Scientist: The target is a DUF465 domain-containing protein: MSHTPHELAADFPEYAEKIQALKLSDAHFAKLSEAYHEVNRQVHRAETDVEPTGDAEIEALRRERVRLKDELFAILSK

The starting antibody Fv, numbered sequentially along each chain, is: VH: QVQLVQSGAEVKKPGASVKVSCKASGYTYTSKKAVWVRQAPGQGLEWMGDLKLEDGSTFYSENFKGRVTMTRDTSTSTVYMELSSLRSEDTAVYYCARFIAYLLTPTHWGQGTLVTVSS VL: DIQMTQSPSSLSASVGDRVTITCQASQDINRFLSWYQQKPGKAPKLLIYYADNLRDGVPSRFSGSGSGQDYTLTISSLQPEDFATYYCLQLDDLPYTFGQGTKLEIK

Co-folded model of the target and the binder:
């Protein structure tokens, strides 16, 4: 099992059950959750030098990660 | 940084087939799908289908199902769209694009390939 | 299939004008909507994704808004390079579908 930092449930432990429920029942949330997972994986690869990435590209990935996390939180906190 | 370069223009007769290539170069962090879109002269954009780069699975528009085949060669970062039983209505510019999962949309587009079908 | 009705189909405007283009989906598309600009002979260029996110490098005079079935692209002060055709694209459910386009011409 691979442990990627910044997993959604780890960042929002009070919503862990809601996250799992919405991933199964809401196609909109599932799409955003997968997008978040993908950008998080790309940031992790860039920060650990698995893939060569320029500083400007890493910062763009970090911005998208924040943007997606904020969208997911807005859904979770309703 | 990502560049998509498509194969050159083609002239075909009705009933023939055409195969258009699209090669990606540069950083390709998060391409999950290749998407094919066409545009007939003076007309709007028409989605044809997509191809998942991970496993090669496809989803085709009903308008092209049975006539279109999309494939990939991961070793060369190239995807292909083949359209068979060509008709004059298939005259169009054919675009490839890469769908970036975390932006939730096609983001990088090839330059387009003109396919002209005439008798 | 999700139908995207884009309006107007064409419009004429002057440099400096505020321009609004709309897309209406036949069902809720959950903000999975992008806006593209296309100039003659060129590939489409992404402007806005997920309804209101401006792509890096796109001028800030472009903005998107909307939710549910109704979405809007706004150009706050039209520039000469903005004369083009604009398309919306829904990405909520397959098959993905484009609006019919809005041709923006110089007055």
């Amino acid at each position: 099992m691979s442990h990627t930092p910044h997993e959604l449930a780890a960042d929002f432990p009070e919503y862990a059950e809601k996250i799992q429920a919405l991933k199964l029942s809401d196609a909109h949330f599932a799409k955003l959750s997968e997008a978040y997972h993908e950008v998080n994986r790309q940031v992790h690869r860039a920060e650990t030098d698995v893939e060569p990435t320029g500083d400007a590209e890493i910062e763009a990935l970090r911005r998208e990660r924040v943007r997606l996390k904020d969208e997911l939180f807005a859904i979770l906190s309703k | 940084q990502v560049q998509l370069v498509q194969s050159g223009a083609e002239v075909k007769k009705p009933g023939a087939s055409v195969k258009v290539s699209c090669k990606a170069s540069g950083y390709t962090y998060t391409s999950k799908k290749a998407v094919w879109v066409r545009q007939a002269p003076g007309q709007g954009l028409e989605w044809m289908g997509d191809l998942k780069l991970e496993d090669g699975s496809t989803f085709y528009s009903e308008n092209f199902k049975g006539r279109v085949t999309m494939t990939r060669d991961t070793s060369t970062s190239t995807v292909y769209m083949e359209l068979s039983s060509l008709r004059s209505e298939d005259t169009a510019v054919y675009y490839c694009a890469r769908f970036i999962a975390y932006l939730l949309t096609p983001t990088h587009w090839g330059q387009g390939t003109l396919v002209t079908v005439s008798s | 299939d999700i139908q995207m009705t884009q309006s107007p189909s064409s419009l004429s405007a002057s440099v400096g004008d505020r321009v609004t283009i709309t897309c209406q989906a036949s069902q809720d598309i959950n903000r999975f909507l992008s806006w593209y600009q296309q100039k003659p002979g060129k590939a489409p260029k992404l402007l806005i994704y997920y309804a209101d996110n401006l792509r890096d490098g796109v001028p800030s005079r472009f903005s998107g808004s909307g939710s549910g079935q109704d979405y809007t692209l706004t150009i706050s002060s039209l520039q000469p390079e903005d004369f083009a055709t604009y398309y919306c694209l829904q990405l909520d459910d397959l098959p993905y579908t484009f609006g019919q386009g809005t041709k923006l011409e110089i007055k």

Colleague: Every structure and outcome here is a computed prediction rather than a lab measurement.

Scientist: What happens to binding if we go with Y to M at VH position 27 and D to H at VL position 56?

Colleague: It's predicted to get far weaker. Originally, VH Y27 rests against target T53 and VL D56 forms a salt bridge with target R63. The variant has no reliable placement, so neither swap can be singled out. The starting design remains our template.

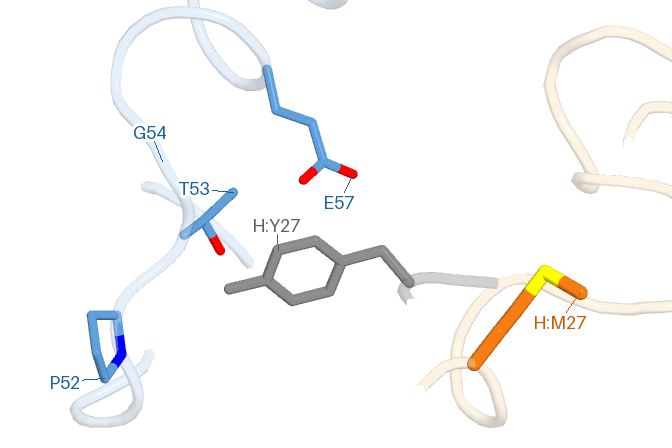
Y to M at VH position 27 near target P52, T53 and E57, with the old side chain gray, the new one orange and target residues blue. Only one of the repeated predictions is pictured each time, with dashes for its possible hydrogen bonds; the description keeps to bonds found in a majority of the models.

Scientist: Tell me if Y to W at VH position 102 compromises binding.

Colleague: It doesn't; predicted binding strengthens. This CDR-H3 residue keeps its contacts with target V39, L61 and E64 and adds A35, E38 and Q42, though VH T30 loses touch with Q42. The larger ring probably spans these helical surfaces better. This becomes the template.

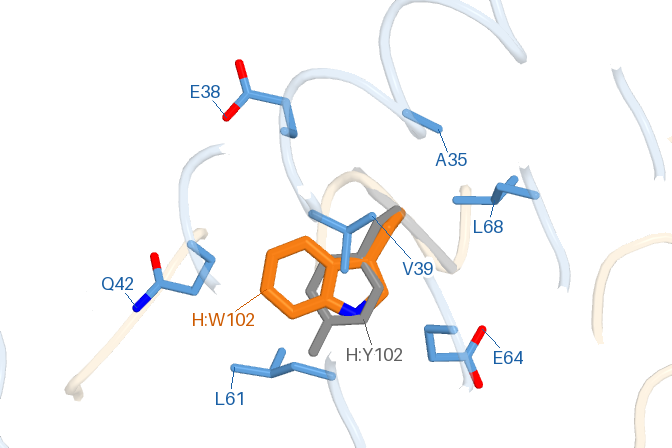
Y to W at VH position 102, with target A35, E38, V39, Q42, L61 and E64.

Scientist: Quick sanity check on Y to R at VH position 27: gain, loss, or wash?

Colleague: A predicted gain. In the current template, this CDR-H1 tyrosine has no steady partner. Arginine forms a salt bridge with target E57 and a hydrogen bond to the target's P52 backbone, so a long, positive side chain seems to suit this acidic spot. VH W102 loses contact with target A35, but the swap carries forward.

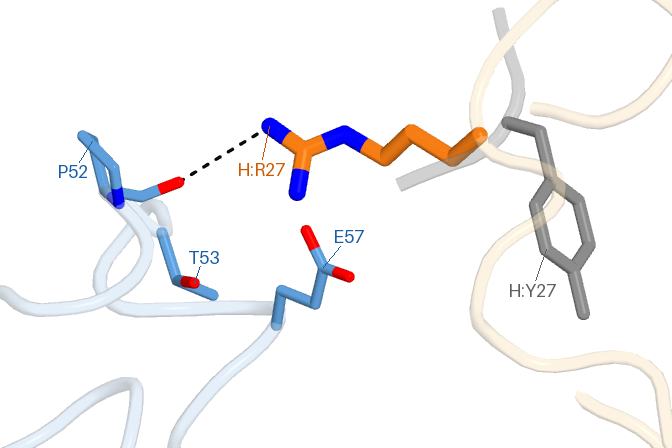
Y to R at VH position 27, with target P52, T53 and E57.

Scientist: How's binding affected by Y to S at VL position 50?

Colleague: Very negatively, as modelled. The CDR-L2 tyrosine hydrogen-bonds to target H28 and lies against L32 and E71. Serine keeps none of that, presumably because it's too short, and VL D92 also loses its salt bridge to target K31. The template stands.

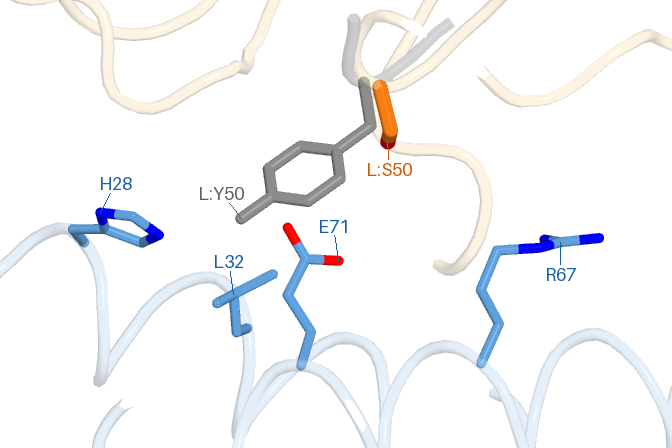
Y to S at VL position 50, with target H28, L32, R67 and E71.

Scientist: If A to T at VH position 101 and D to N at VL position 92 were adopted, would they be worth keeping?

Colleague: Yes, predicted binding improves, and both enter the template. In CDR-H3, alanine touches target E38, while the bulkier threonine also reaches E34 and A35. In CDR-L3, asparagine gives up the salt bridge to target K31 but keeps the backbone hydrogen bond. VH R27 also gains a hydrogen bond to target T53. Fuller packing may help, but neither swap is tested alone.

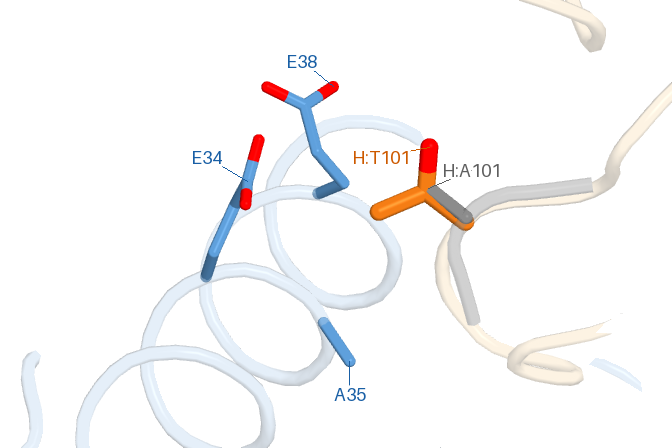
A to T at VH position 101, with target E34, A35 and E38.

Scientist: What happens with Y to K at VL position 49 and Y to N at VL position 50?

Colleague: Predicted binding gets much weaker, with no dependable arrangement of the complex. In the template, framework residue VL Y49 hydrogen-bonds to target E64 and R67 and leans on E64, while VL Y50 engages target H28, L32 and E71. Removing both rings probably costs packing and hydrogen bonds together. The tyrosines stay.

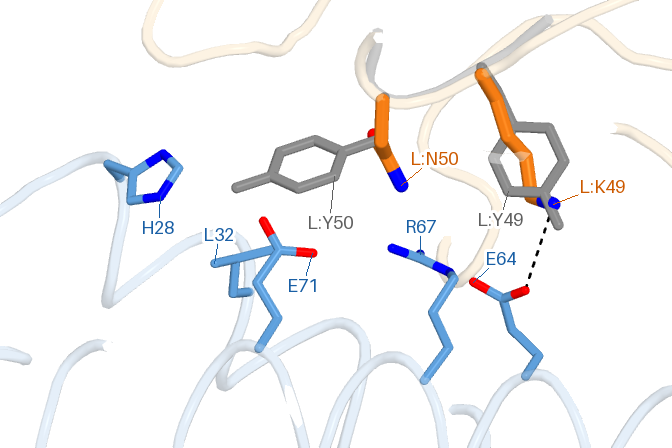
Y to K at VL position 49 and Y to N at VL position 50, with target H28, L32, E64, R67 and E71.

Scientist: Tell me if T to S at VH position 101 plus Y to T at VL position 49 compromises binding.

Colleague: Yes, severely, in the prediction. Without threonine's methyl group, VH S101 only grazes target A35 and E38. VL T49 loses the tyrosine's hold on target E64 and R67. Either shortened side chain could be responsible, and neither is kept.

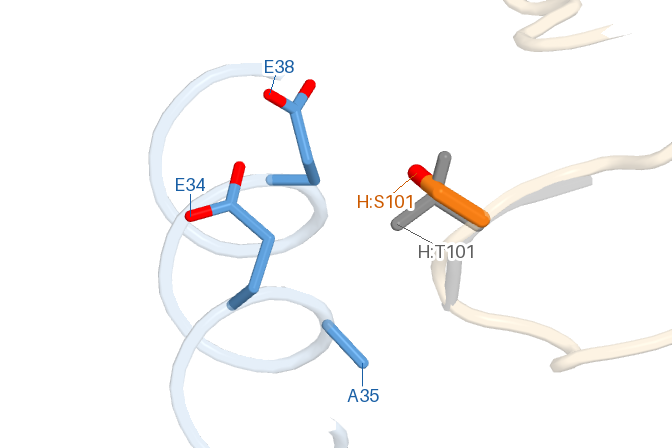
T to S at VH position 101, with target E34, A35 and E38.

Scientist: K to A at VH position 32 with L to F at VH position 103: gain, loss, or wash?

Colleague: A computed gain, making this the template. The CDR-H1 lysine pairs with target E38 but sits near the positive R41, so alanine removes both a salt bridge and a possible repulsion. VH F103 lies against target E64, as leucine does. Elsewhere, VH R27 shifts its packing from target E57 to E51, adding a salt bridge there. VH Y29 trades contact with target E51 for a hydrogen bond to E57, and VH L104 leaves target A35. The credit can't be divided between the swaps.

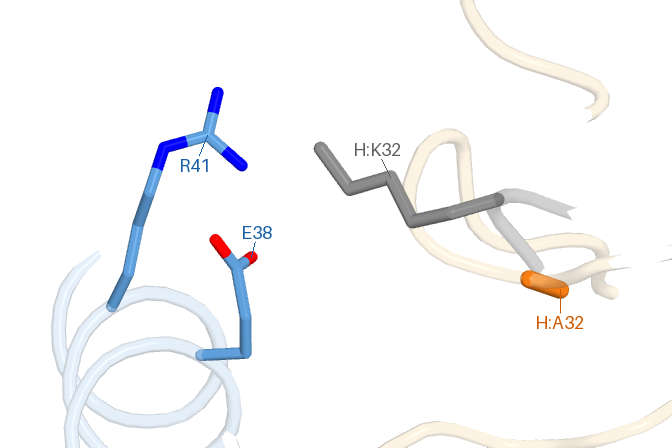
K to A at VH position 32, with target E38 and R41.

Scientist: How's binding affected by F to L at VL position 32 and D to Q at VL position 93?

Colleague: It's expected to suffer badly, so the template holds. VL F32 in CDR-L1 nestles against target H28, K31 and L32, whereas VL D93 has no steady partner. That makes the lost ring the likelier cause, but the variant's placement is too uncertain to confirm it.

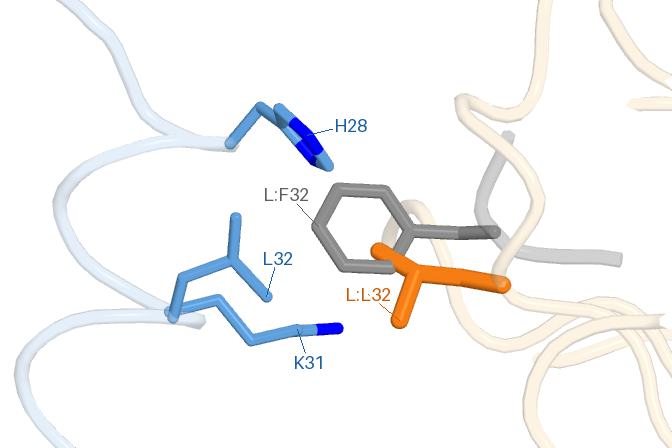
F to L at VL position 32, with target H28, K31 and L32.

Scientist: Would S to K at VH position 31 and F to D at VH position 103 be worth keeping?

Colleague: No, predicted binding declines steeply. In the template, VH S31 touches target E38 and VH F103 touches target E64. Aspartate might be repelled by E64, or lysine might crowd the interface, but no trustworthy structure emerges to decide.

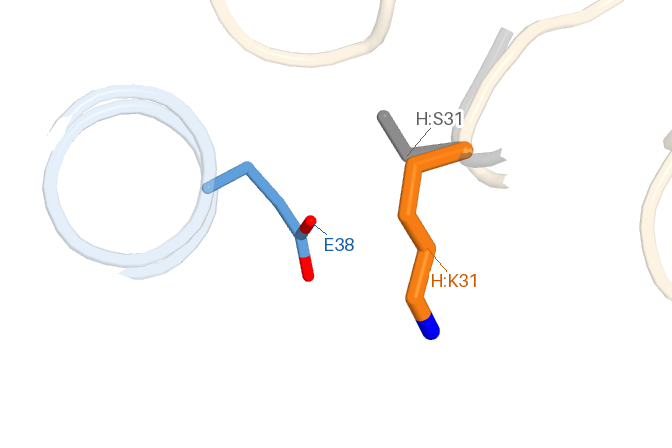
S to K at VH position 31, laid onto the template's pose beside target E38.

Scientist: What happens if we go with F to S at VL position 32?

Colleague: Modelled binding gets far weaker. Serine merely brushes target H28 and loses K31 and L32, suggesting the ring's broad surface matters. VL N30 and VH R27 also lose hydrogen bonds to target H28 and P52, respectively, despite some new packing elsewhere. Phenylalanine stays.

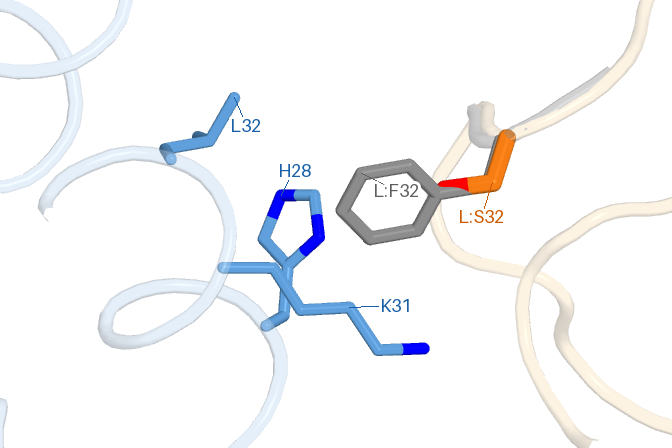
F to S at VL position 32, with target H28, K31 and L32.

Scientist: Tell me if R to L at VH position 27 with W to G at VH position 102 compromises binding.

Colleague: Yes, the predicted loss is large. Leucine gives up arginine's salt bridges to target E51 and E57 and its hydrogen bonds to P52 and T53. Glycine, lacking a side chain, only skims the helical surface that tryptophan covers. VH Y29 loses its bond to target E57 too. Both swaps plausibly contribute, and both are dropped.

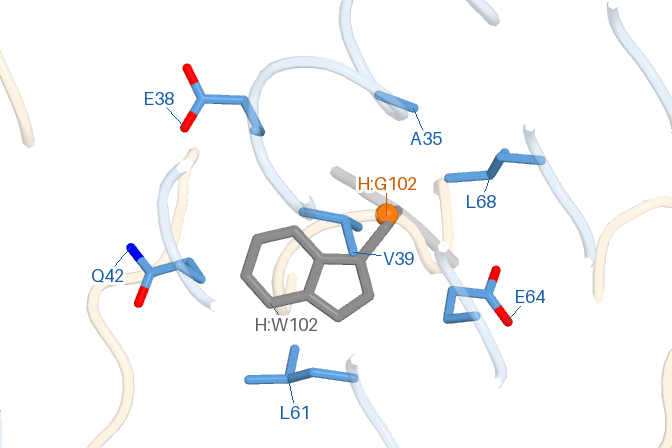
W to G at VH position 102, with target A35, E38, V39, Q42, L61, E64 and L68.

Scientist: Quick check on N to R at VL position 30 and D to N at VL position 93: gain, loss, or wash?

Colleague: A large predicted loss, so neither is adopted. Arginine still touches target H28 but lacks the backbone hydrogen bond that VL N30 makes to it. VL position 93 has no steady contact either way. The contacts don't fully explain so big a drop.

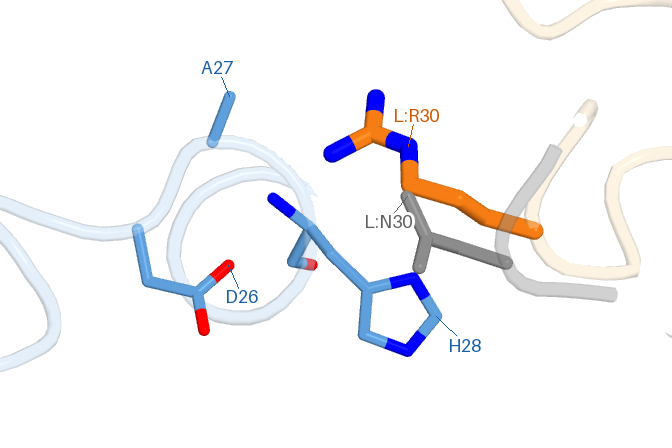
N to R at VL position 30, with target D26, A27 and H28.

Scientist: How's binding affected by F to T at VL position 32?

Colleague: Very negatively, by prediction, and the variant can't be placed with confidence. A small, branched side chain probably can't cover target H28, K31 and L32 as the ring does. The template is unchanged.

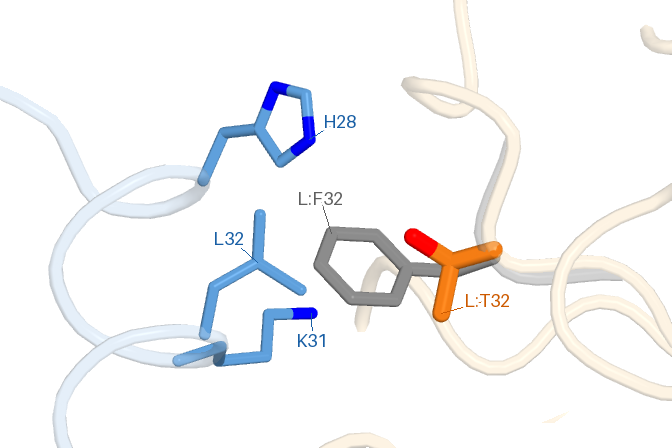
F to T at VL position 32, laid onto the template's pose beside target H28, K31 and L32.

Scientist: If F to Y at VL position 32 were adopted, would it be worth keeping?

Colleague: Not especially; predicted binding barely changes. Tyrosine preserves the ring's packing and adds hydrogen bonds to target H28, including its backbone, but VL N30 and Y50 lose theirs to that residue. The trade seems to cancel out, and the template keeps phenylalanine.

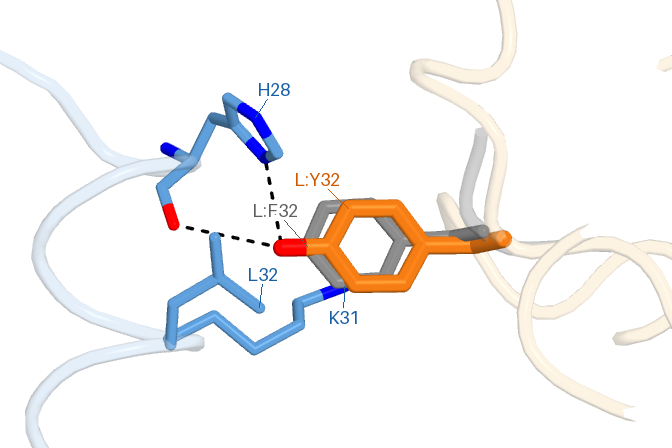
F to Y at VL position 32, with target H28, K31 and L32.

Scientist: What happens to binding with F to D at VL position 32?

Colleague: It's predicted to weaken, so the swap isn't kept. Aspartate replaces the ring's packing with a salt bridge to target K31, while VL N92 loses its backbone bond to that lysine. The charge pairing may explain why this costs less than serine or threonine.

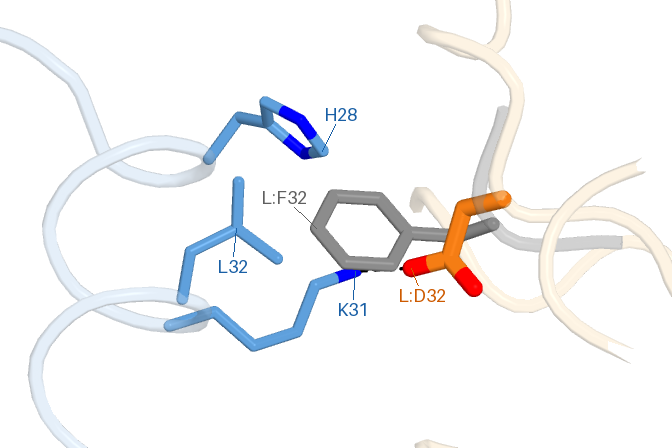
F to D at VL position 32, with target H28, K31 and L32.

Scientist: Which design comes out best overall?

Colleague: The current template, predicted to bind far better than the start. It carries VH R27, A32, T101, W102 and F103, plus VL N92: VH: QVQLVQSGAEVKKPGASVKVSCKASGRTYTSAKAVWVRQAPGQGLEWMGDLKLEDGSTFYSENFKGRVTMTRDTSTSTVYMELSSLRSEDTAVYYCARFITWFLTPTHWGQGTLVTVSS VL: DIQMTQSPSSLSASVGDRVTITCQASQDINRFLSWYQQKPGKAPKLLIYYADNLRDGVPSRFSGSGSGQDYTLTISSLQPEDFATYYCLQLNDLPYTFGQGTKLEIK

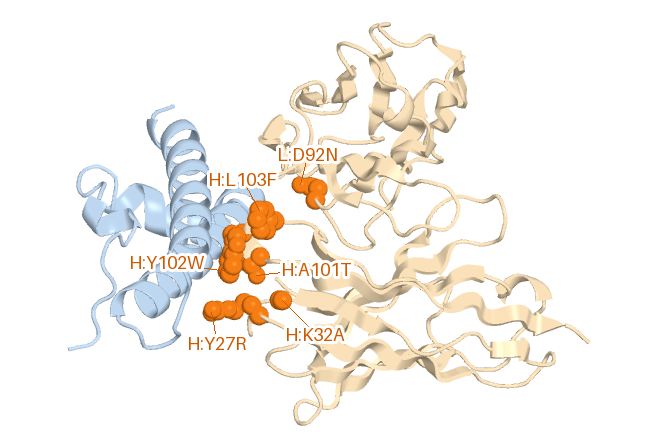
The whole final complex, with the target pale blue, the binder pale orange and side chains that differ from the start as orange spheres.

Scientist: So what does this target want from a binder?

Colleague: On VH, the predictions favor arginine at position 27, facing target E51 and E57, and tryptophan at 102, spanning the helical surface around target V39 and L61. VH T101, F103 and A32 also appear suitable, though only paired swaps support them.

On VL, they favor an aromatic ring at 32 against target H28, K31 and L32, and tyrosine at 50 reaching target H28 and E71. With less direct evidence, they favor keeping VL Y49 by target E64 and R67, VL D56 by target R63, and VL N30 by target H28.

They argue against shrinking those aromatic side chains and, more tentatively, against placing an acid beside target E64. At VL position 32, even a new salt bridge doesn't make up for a lost ring.